# Substitutions in a minibinder against ribosomal protein eL22

The target is large ribosomal subunit protein eL22.

Target sequence: MGGQKKKQVLKFTLDCTHPVEDGIMDAANFEQFLQERIKVNGKAGNLGGGVVTIERSKSKITVTSEVPFSKRYLKYLTKKYLKKNNLGDWLCVVINQDEEEEEDKD

Starting minibinder: GEEEEVEIEIEFESDGKKIALIIPRYLVDGEKEIINFHLFYEDDDDDDDEIVLTKKQKKELKKQLKKKGLPADIIIKKIEQ

In silico complex, binder last:
């Protein structure tokens, strides 16, 4: 069972708990920013026709990608959002990557 | 596998802009396959949905790609599609 799988699904969690609890950030607004600004193959606004999905549960935003996707790009977009909205240090949003490559669990 | 899968990260400044190119997965010894890329201005206040590299910016990017031993013409063609 040691070979690489053909399918790779990447999962990123953007944890906005601190800035939302401090009352300085609206996680729903940030989620919308990501939906509008994430580019796949240089095109924004449609999340690559659905190969990237974005979901929010309270103050955590989950970005799931069926194509290769960089955590650093999410850090860039987060920083841009925080600066544009005068929210200070981008480090207040924690980004974790969890790689999910399972298709079948028999 | 013995294929190298790398994230390519190139940052450079040209025409007063800091530009970043990230290719999250590039196969070095296999097909020159680029599934996705991120191209953006690091310095940021622009709200534009478009980034179109100038001739000078493309020349500098090509130079940086060649220094890394990468197939610059193929990569630039991909990101301009």
């Amino acid at each position: 069972m040691g070979g690489q799988k053909k399918k790779q699904v990447l999962k990123f969690t953007l944890d906005c708990t601190h800035p939302v609890e401090d009352g300085i950030m609206d996680a729903a607004n940030f989620e919308q920013f990501l939906q509008e600004r994430i580019k796949v193959n240089g095109k924004a606004g449609n999340l690559g026709g659905g190969v990237v999905t974005i979901e929010r549960s309270k103050s955590k935003i989950t970005v799931t990608s069926e194509v290769p996707f960089s955590k650093r790009y999410l850090k860039y977009l987060t920083k841009k959002y925080l600066k544009k909205n005068n929210l200070g240090d981008w480090l207040c949003v924690v980004i974790n990557q969890d790689e999910e490559e399972e298709e079948d669990k028999d | 596998g013995e294929e190298e899968e790398v994230e390519i990260e190139i940052e450079f400044e040209s025409d007063g802009k800091k530009i970043a190119l990230i290719i999250p997965r590039y196969l070095v010894d296999g097909e020159k396959e680029i599934i996705n890329f991120h191209l953006f201005y690091e310095d940021d206040d622009d709200d534009d949905d478009e980034i179109v590299l100038t001739k000078k910016q493309k020349k500098e990017l090509k130079k940086q790609l060649k220094k890394k031993g990468l197939p610059a013409d193929i990569i630039i063609k991909k990101i301009e599609q």

All structures and binding outcomes here are computed predictions, with no measurement behind them.

## Variant 1: P24E, F40L and D44E

What P24E, F40L and D44E are predicted to do to binding is weaken it severely. In the starting design, two binder strand residues make nonpolar contacts: Pro24 with target Pro68 and Phe69, and Phe40 with target Tyr73 and Tyr76. The backbone of binder loop residue Asp44 hydrogen-bonds to target Lys80.

The variant cannot be placed reliably on the target, so its contacts are unknown. A charge beside nonpolar rings and the loss of an aromatic side chain are both plausible costs, but neither is tested alone. The starting design remains the parent.

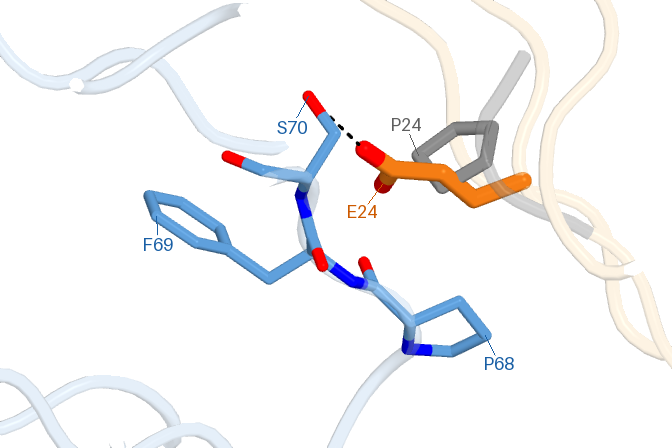
P24E near target Pro68, Phe69 and Ser70, with the old side chain gray, the new one orange and target residues blue. Dashes in these pictures mark polar contacts in a single prediction; a bond that most other predictions lack is treated as absent in the text.

## Variant 2: I22E, R25D and D49G

The predicted change in binding for I22E, R25D and D49G is a decrease. On the binder's second strand, Glu22 keeps isoleucine's packing against target Arg72, adding a salt bridge to it and a hydrogen bond to target Ser70. Binder Asp25 still touches target Pro68 but lacks arginine's hydrogen bond to target Gln8. Binder Gly49, in a loop, loses the backbone hydrogen bond to target Lys39.

A new salt bridge evidently does not guarantee a net gain. All three substitutions are dropped.

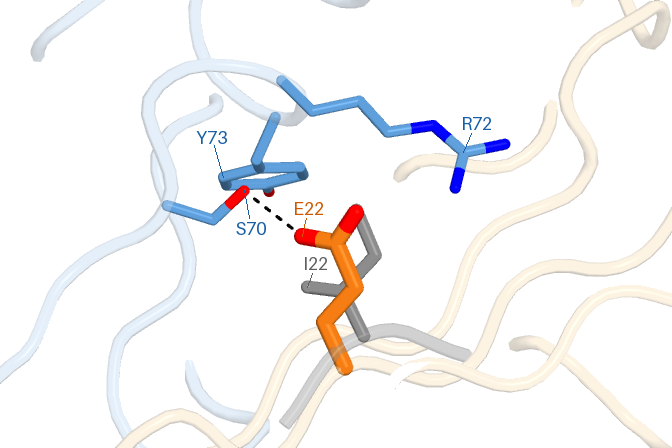
I22E beside target Ser70, Arg72 and Tyr73.

## Variant 3: D48P

With D48P, predicted affinity rises. Binder Asp48, in an acidic loop, has no lasting target contact, and proline only grazes target Arg37 and Lys39. Its neighbors change more. Binder Asp47 gains a backbone hydrogen bond to Arg37 and a salt bridge with Lys39, while binder Asp49 trades its backbone hydrogen bond to Lys39 for one to the backbone of target Ala44.

Proline restricts backbone rotation, so it may hold the loop in a useful shape. This variant becomes the parent.

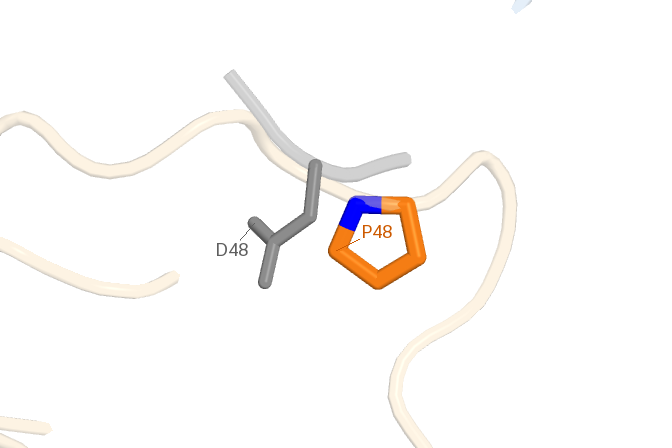
D48P, with no target residue near enough to draw.

## Variant 4: E5Y, F37Y and D46E

The expectation is that E5Y, F37Y and D46E together strengthen binding. On the binder's first strand, Glu5 has no persistent contact, whereas Tyr5 packs against target Leu10 and Pro68 and hydrogen-bonds to the backbone of target Phe69. In the binder's loops, Tyr37 rests on target Asn41 and Gly42 as phenylalanine did, and Glu46 gains a backbone hydrogen bond to target Lys80. Binder Glu7 and Tyr26 also gain packing, though binder Asp47 loses its bridge to target Lys39.

Tyrosine's ring and hydroxyl suit a nonpolar patch edged by exposed backbone, but the credit belongs to the set. All three enter the parent.

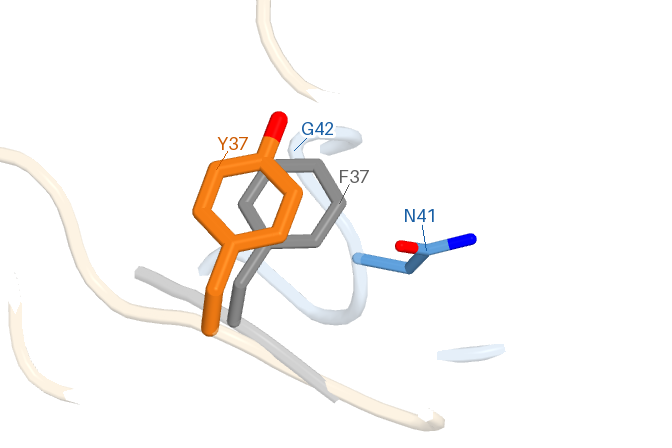
F37Y beside target Asn41 and Gly42.

## Variant 5: P24F

Applied to the parent, P24F is predicted to disfavor binding. Binder Phe24 retains proline's contacts with target Pro68 and Phe69 and also reaches target Ser70. However, binder Tyr5 loses its hold on target Leu10 and the Phe69 backbone, and binder Glu7 loses a hydrogen bond to Ser70. The larger ring may gain its contact by displacing the first strand. Proline stays.

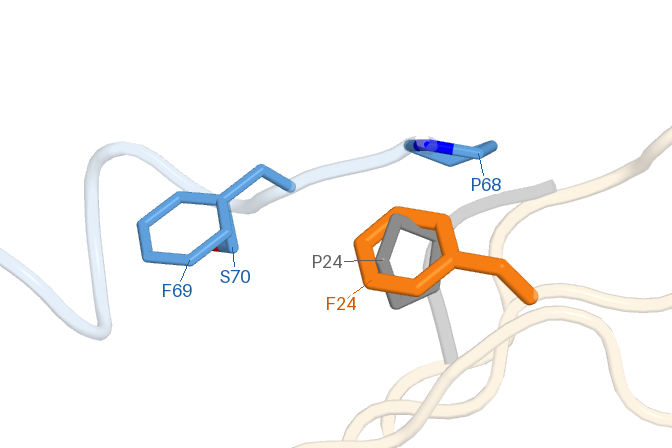
P24F beside target Pro68, Phe69 and Ser70.

## Variant 6: A20V

In the model, A20V appears to compromise binding badly. Binder Ala20, on the second strand, only brushes target Arg72, while valine packs against it. Binder Glu7 and Glu9 gain contacts with that arginine too, but binder Tyr5 leaves target Leu10, Pro68 and Phe69 for Ser70. The branched side chain may force a shift across the interface. Alanine is kept.

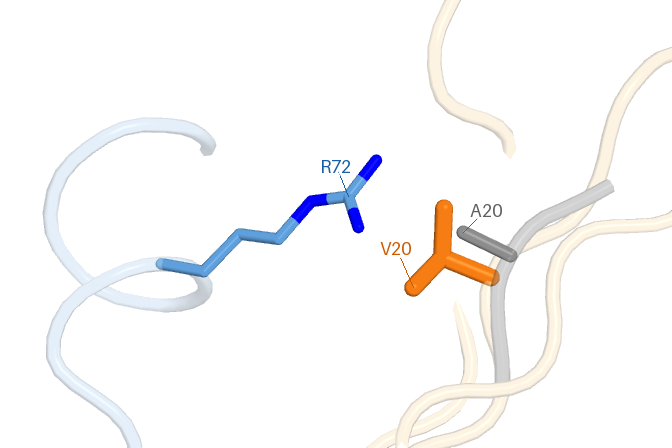
A20V beside target Arg72.

## Variant 7: D44W

What D44W does to predicted binding is weaken it sharply. In this parent, binder loop residue Asp44 lies against target Lys83, whereas tryptophan makes only glancing contact with target Lys80. The change spreads: binder Tyr5 loses target Leu10, and binder Glu7 moves from target Ser70 to Arg72. A bulky, neutral ring may suit this lysine-rich surface less well than a small acid. The parent stands.

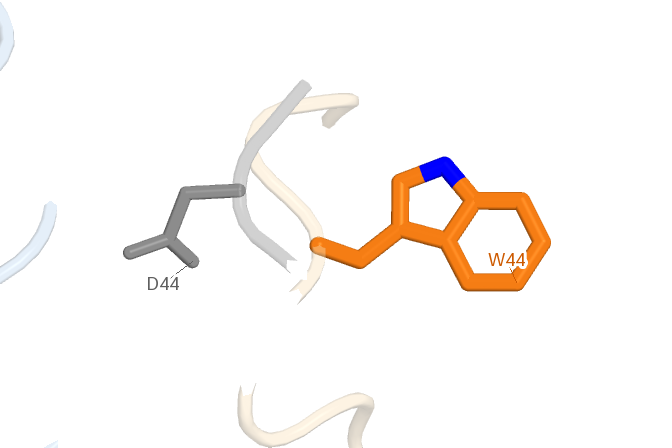
D44W, with the old binder overlaid on the new pose and no target residue near enough to draw.

## Variant 8: E3Q

For E3Q, the predicted change in binding is essentially nil. Binder Glu3, in the N-terminal loop, hydrogen-bonds to target Gln8, which the similarly sized glutamine scarcely reaches. Neither that bond nor the charge seems to count for much. The substitution is not carried forward.

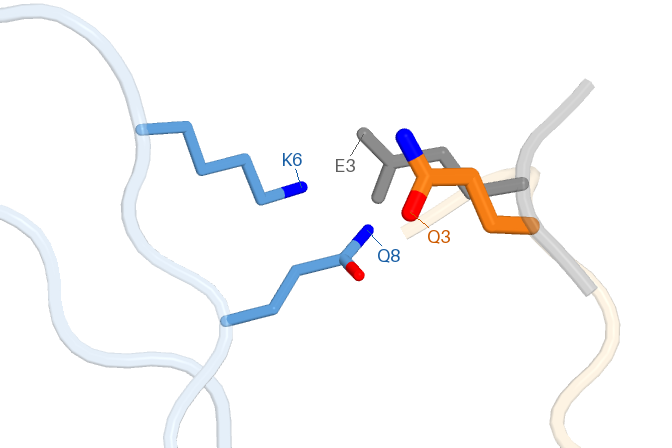
E3Q near target Lys6 and Gln8.

## Variant 9: K78V

With K78V, predicted affinity falls. Binder Lys78, on the second helix, hydrogen-bonds to target Asn41, while the short, nonpolar valine makes no stable contact. Binder Arg25 gains packing against target Pro68, but binder Tyr5 loses its contacts with target Leu10, Pro68 and Phe69. Either loss could matter, and the contacts do not explain how position 78 affects Tyr5. Lysine stays.

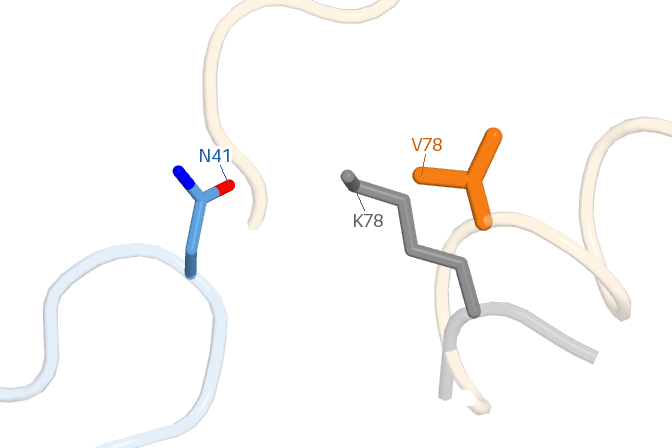
K78V near target Asn41.

## Variant 10: P24G

P24G is expected to weaken binding. Without proline's ring, binder Gly24 loses target Phe69 and hardly meets Pro68. Binder Asn36 and Asp47 gain some packing, but hydrogen bonds from binder Glu46 to target Lys80 and from binder Lys78 to target Asn41 disappear.

Since both a larger and a smaller residue fare worse, proline's compact, rigid shape seems to match this site. The parent is unchanged.

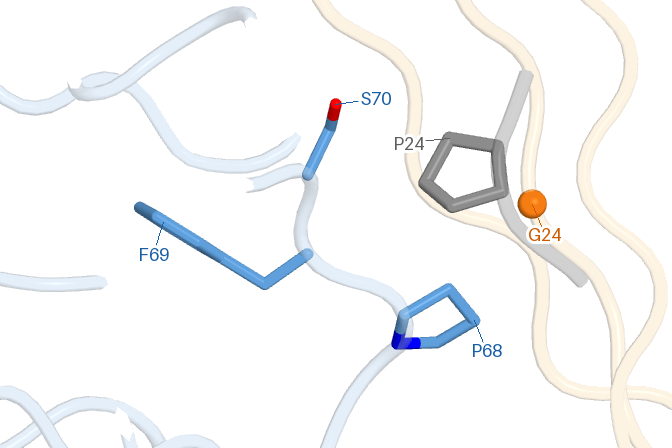
P24G near target Pro68, Phe69 and Ser70.

## Variant 11: E9D, K32T and K77N

Applied to the parent, E9D, K32T and K77N disfavor binding in the prediction. On the binder's first strand, the shorter Asp9 preserves the salt bridge to target Arg72, and binder Glu7 adds another. Binder positions 32, on a strand, and 77, on a helix, have no regular target contact before or after.

Binder Tyr5 again loses target Leu10, Pro68 and Phe69. A shorter acid might pull the strand out of place, but the other substitutions could act through the fold. None is retained.

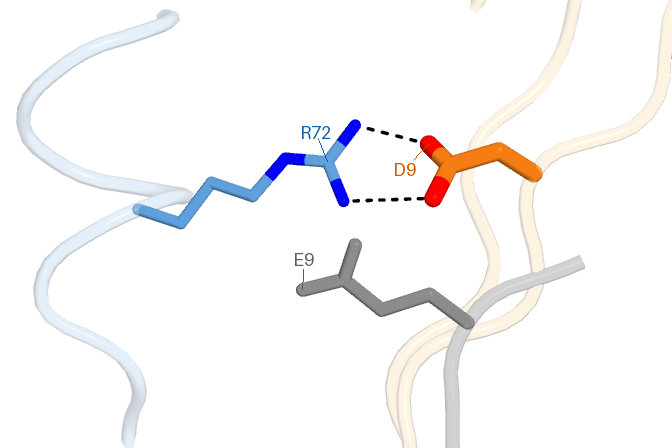
E9D beside target Arg72, with the old binder overlaid on the new pose.

## Variant 12: E11F

According to the computation, E11F appears to impair binding. Binder Glu11, on the first strand, both packs against target Arg72 and forms a salt bridge with it. Phenylalanine keeps only the packing. Despite a few gains elsewhere, binder Tyr5 also loses its three target contacts. Charge pairing probably serves better here than a ring alone, and glutamate stays.

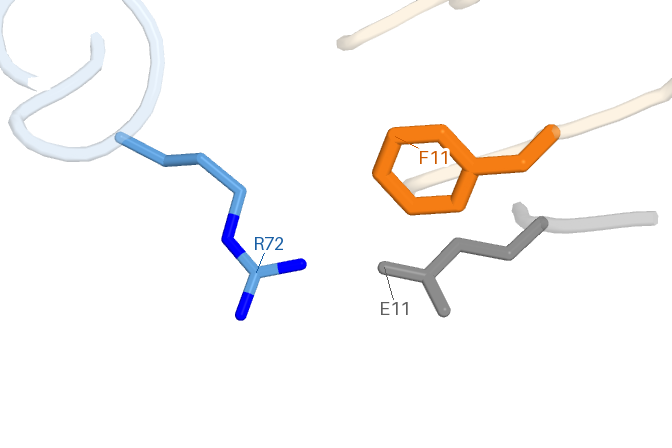
E11F beside target Arg72.

## Variant 13: R25Y

What R25Y is predicted to do to binding is strengthen it. In this parent, binder Arg25 only skims target Pro68, and tyrosine does the same. The differences lie elsewhere: binder Glu42 and Pro48 gain backbone hydrogen bonds to target Lys80 and Arg37, respectively, and binder Asp47 packs against target Tyr76. The hydrogen bonds from binder Glu46 and Lys78 are lost.

Local contacts do not explain the gain. Tyrosine might stabilize the strand, or removing a positive charge might help against this basic target surface. This variant becomes the parent.

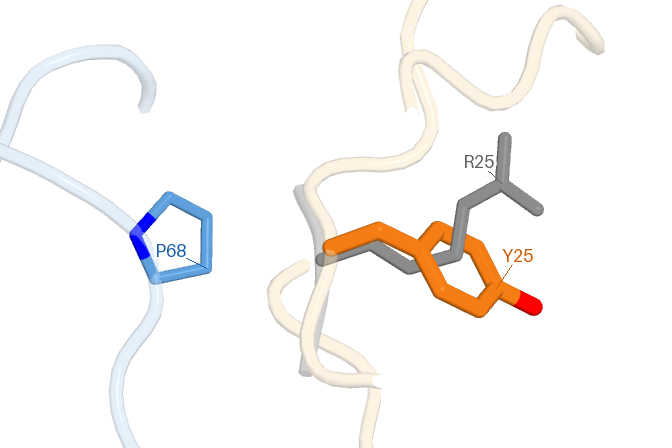
R25Y near target Pro68.

## Variant 14: P24F, V28E and K78Y

The computed change in binding for P24F, V28E and K78Y is a decrease. Binder Phe24 again extends to target Ser70. On the same strand, Glu28 loses valine's packing against target Lys6, despite its complementary charge. Binder Tyr78 packs against and hydrogen-bonds to target Asn41, which this parent's lysine hardly contacts.

Binder Tyr5 and Glu7 suffer the same losses as with P24F alone, so that substitution is a plausible contributor. The set is discarded.

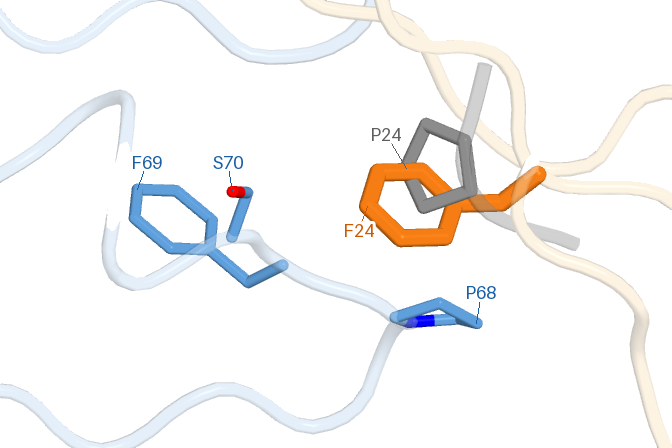
P24F beside target Pro68, Phe69 and Ser70.

## Variant 15: P24F, Y25L and I35L

With P24F, Y25L and I35L, modelled affinity goes down. Binder Leu25 loses tyrosine's faint contact with target Pro68. In a binder loop, Leu35 keeps isoleucine's contact with Pro68, gives up target Val67 and gains a backbone hydrogen bond to target Asn41.

Binder Phe24 reaches target Ser70 once more, with the same losses at binder Tyr5 and Glu7. The repetition supports crowding by phenylalanine but leaves the two leucines' effects unresolved. The parent stands.

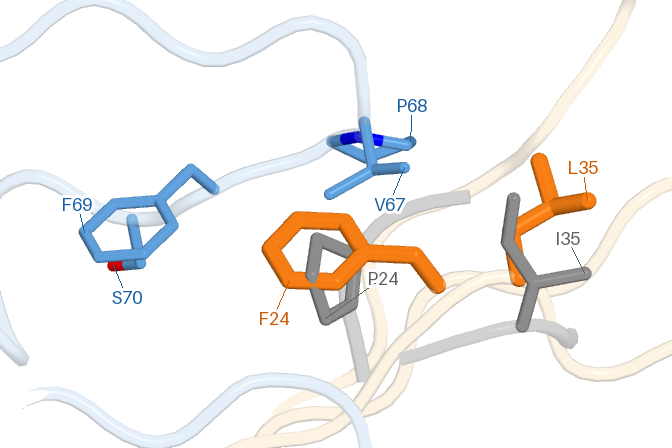
P24F and I35L beside target Val67, Pro68, Phe69 and Ser70.

## Variant 16: Y5W, F40L and E42M

The expectation for Y5W, F40L and E42M is weaker binding. Binder Trp5 still covers target Leu10 and Pro68 but lacks tyrosine's hydrogen bond to the Phe69 backbone. Binder Leu40 keeps target Tyr76 and loses Tyr73. In the acidic loop, binder Met42 gives up glutamate's salt bridge with target Arg72 and backbone hydrogen bond to target Lys80.

Each substitution removes an interaction, so none can be singled out, and new backbone hydrogen bonds nearby apparently do not compensate. All three are dropped.

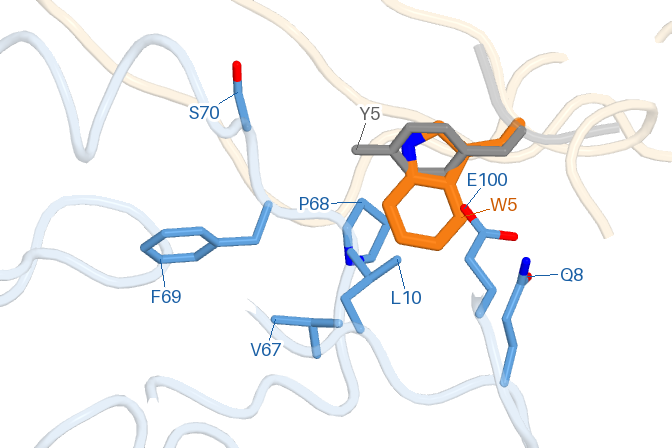
Y5W with target Gln8, Leu10, Val67, Pro68, Phe69, Ser70 and Glu100.

## The resulting design

The best design is variant 13, carrying E5Y, R25Y, F37Y, D46E and D48P. It is predicted to bind far better than the starting design, with a confidently modelled interface.

Final sequence: GEEEYVEIEIEFESDGKKIALIIPYYLVDGEKEIINYHLFYEDDDEDPDEIVLTKKQKKELKKQLKKKGLPADIIIKKIEQ

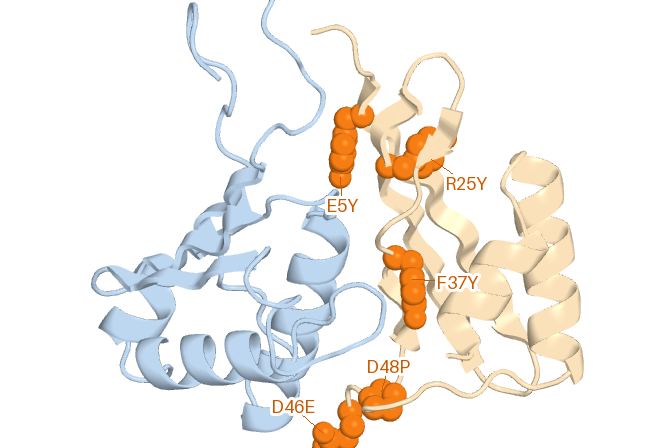
The whole final complex, with the target pale blue, the binder pale orange and side chains that differ from the start as orange spheres.

## What eL22 wants from a binder

The predictions favor close nonpolar packing around target Pro68 and Phe69, supplied by binder Tyr5, the compact Pro24 and Ile35. Tyr5 also hydrogen-bonds to the target backbone, and many weaker variants disturb its contacts. Binder His38 and Phe40 lay rings against target Tyr73, while binder Asn36 and Tyr37 meet the target loop around Asn41. These last four are part of the modelled interface but are never tested singly.

The target's basic residues favor acidic partners: binder Glu9, Glu11 and Glu42 for Arg72, Asp45 for Lys83, and Asp47 and Asp49 for Arg37. Proline at binder position 48 and tyrosine at 25 appear to help indirectly.

The predictions argue against added bulk at binder positions 20, 24 and 44, glycine at 24, valine at 78, and trading the acid at 11 for a ring. Above all, they favor substitutions that leave the Tyr5 contacts in place, since extra contact at one position often comes with losses across the interface.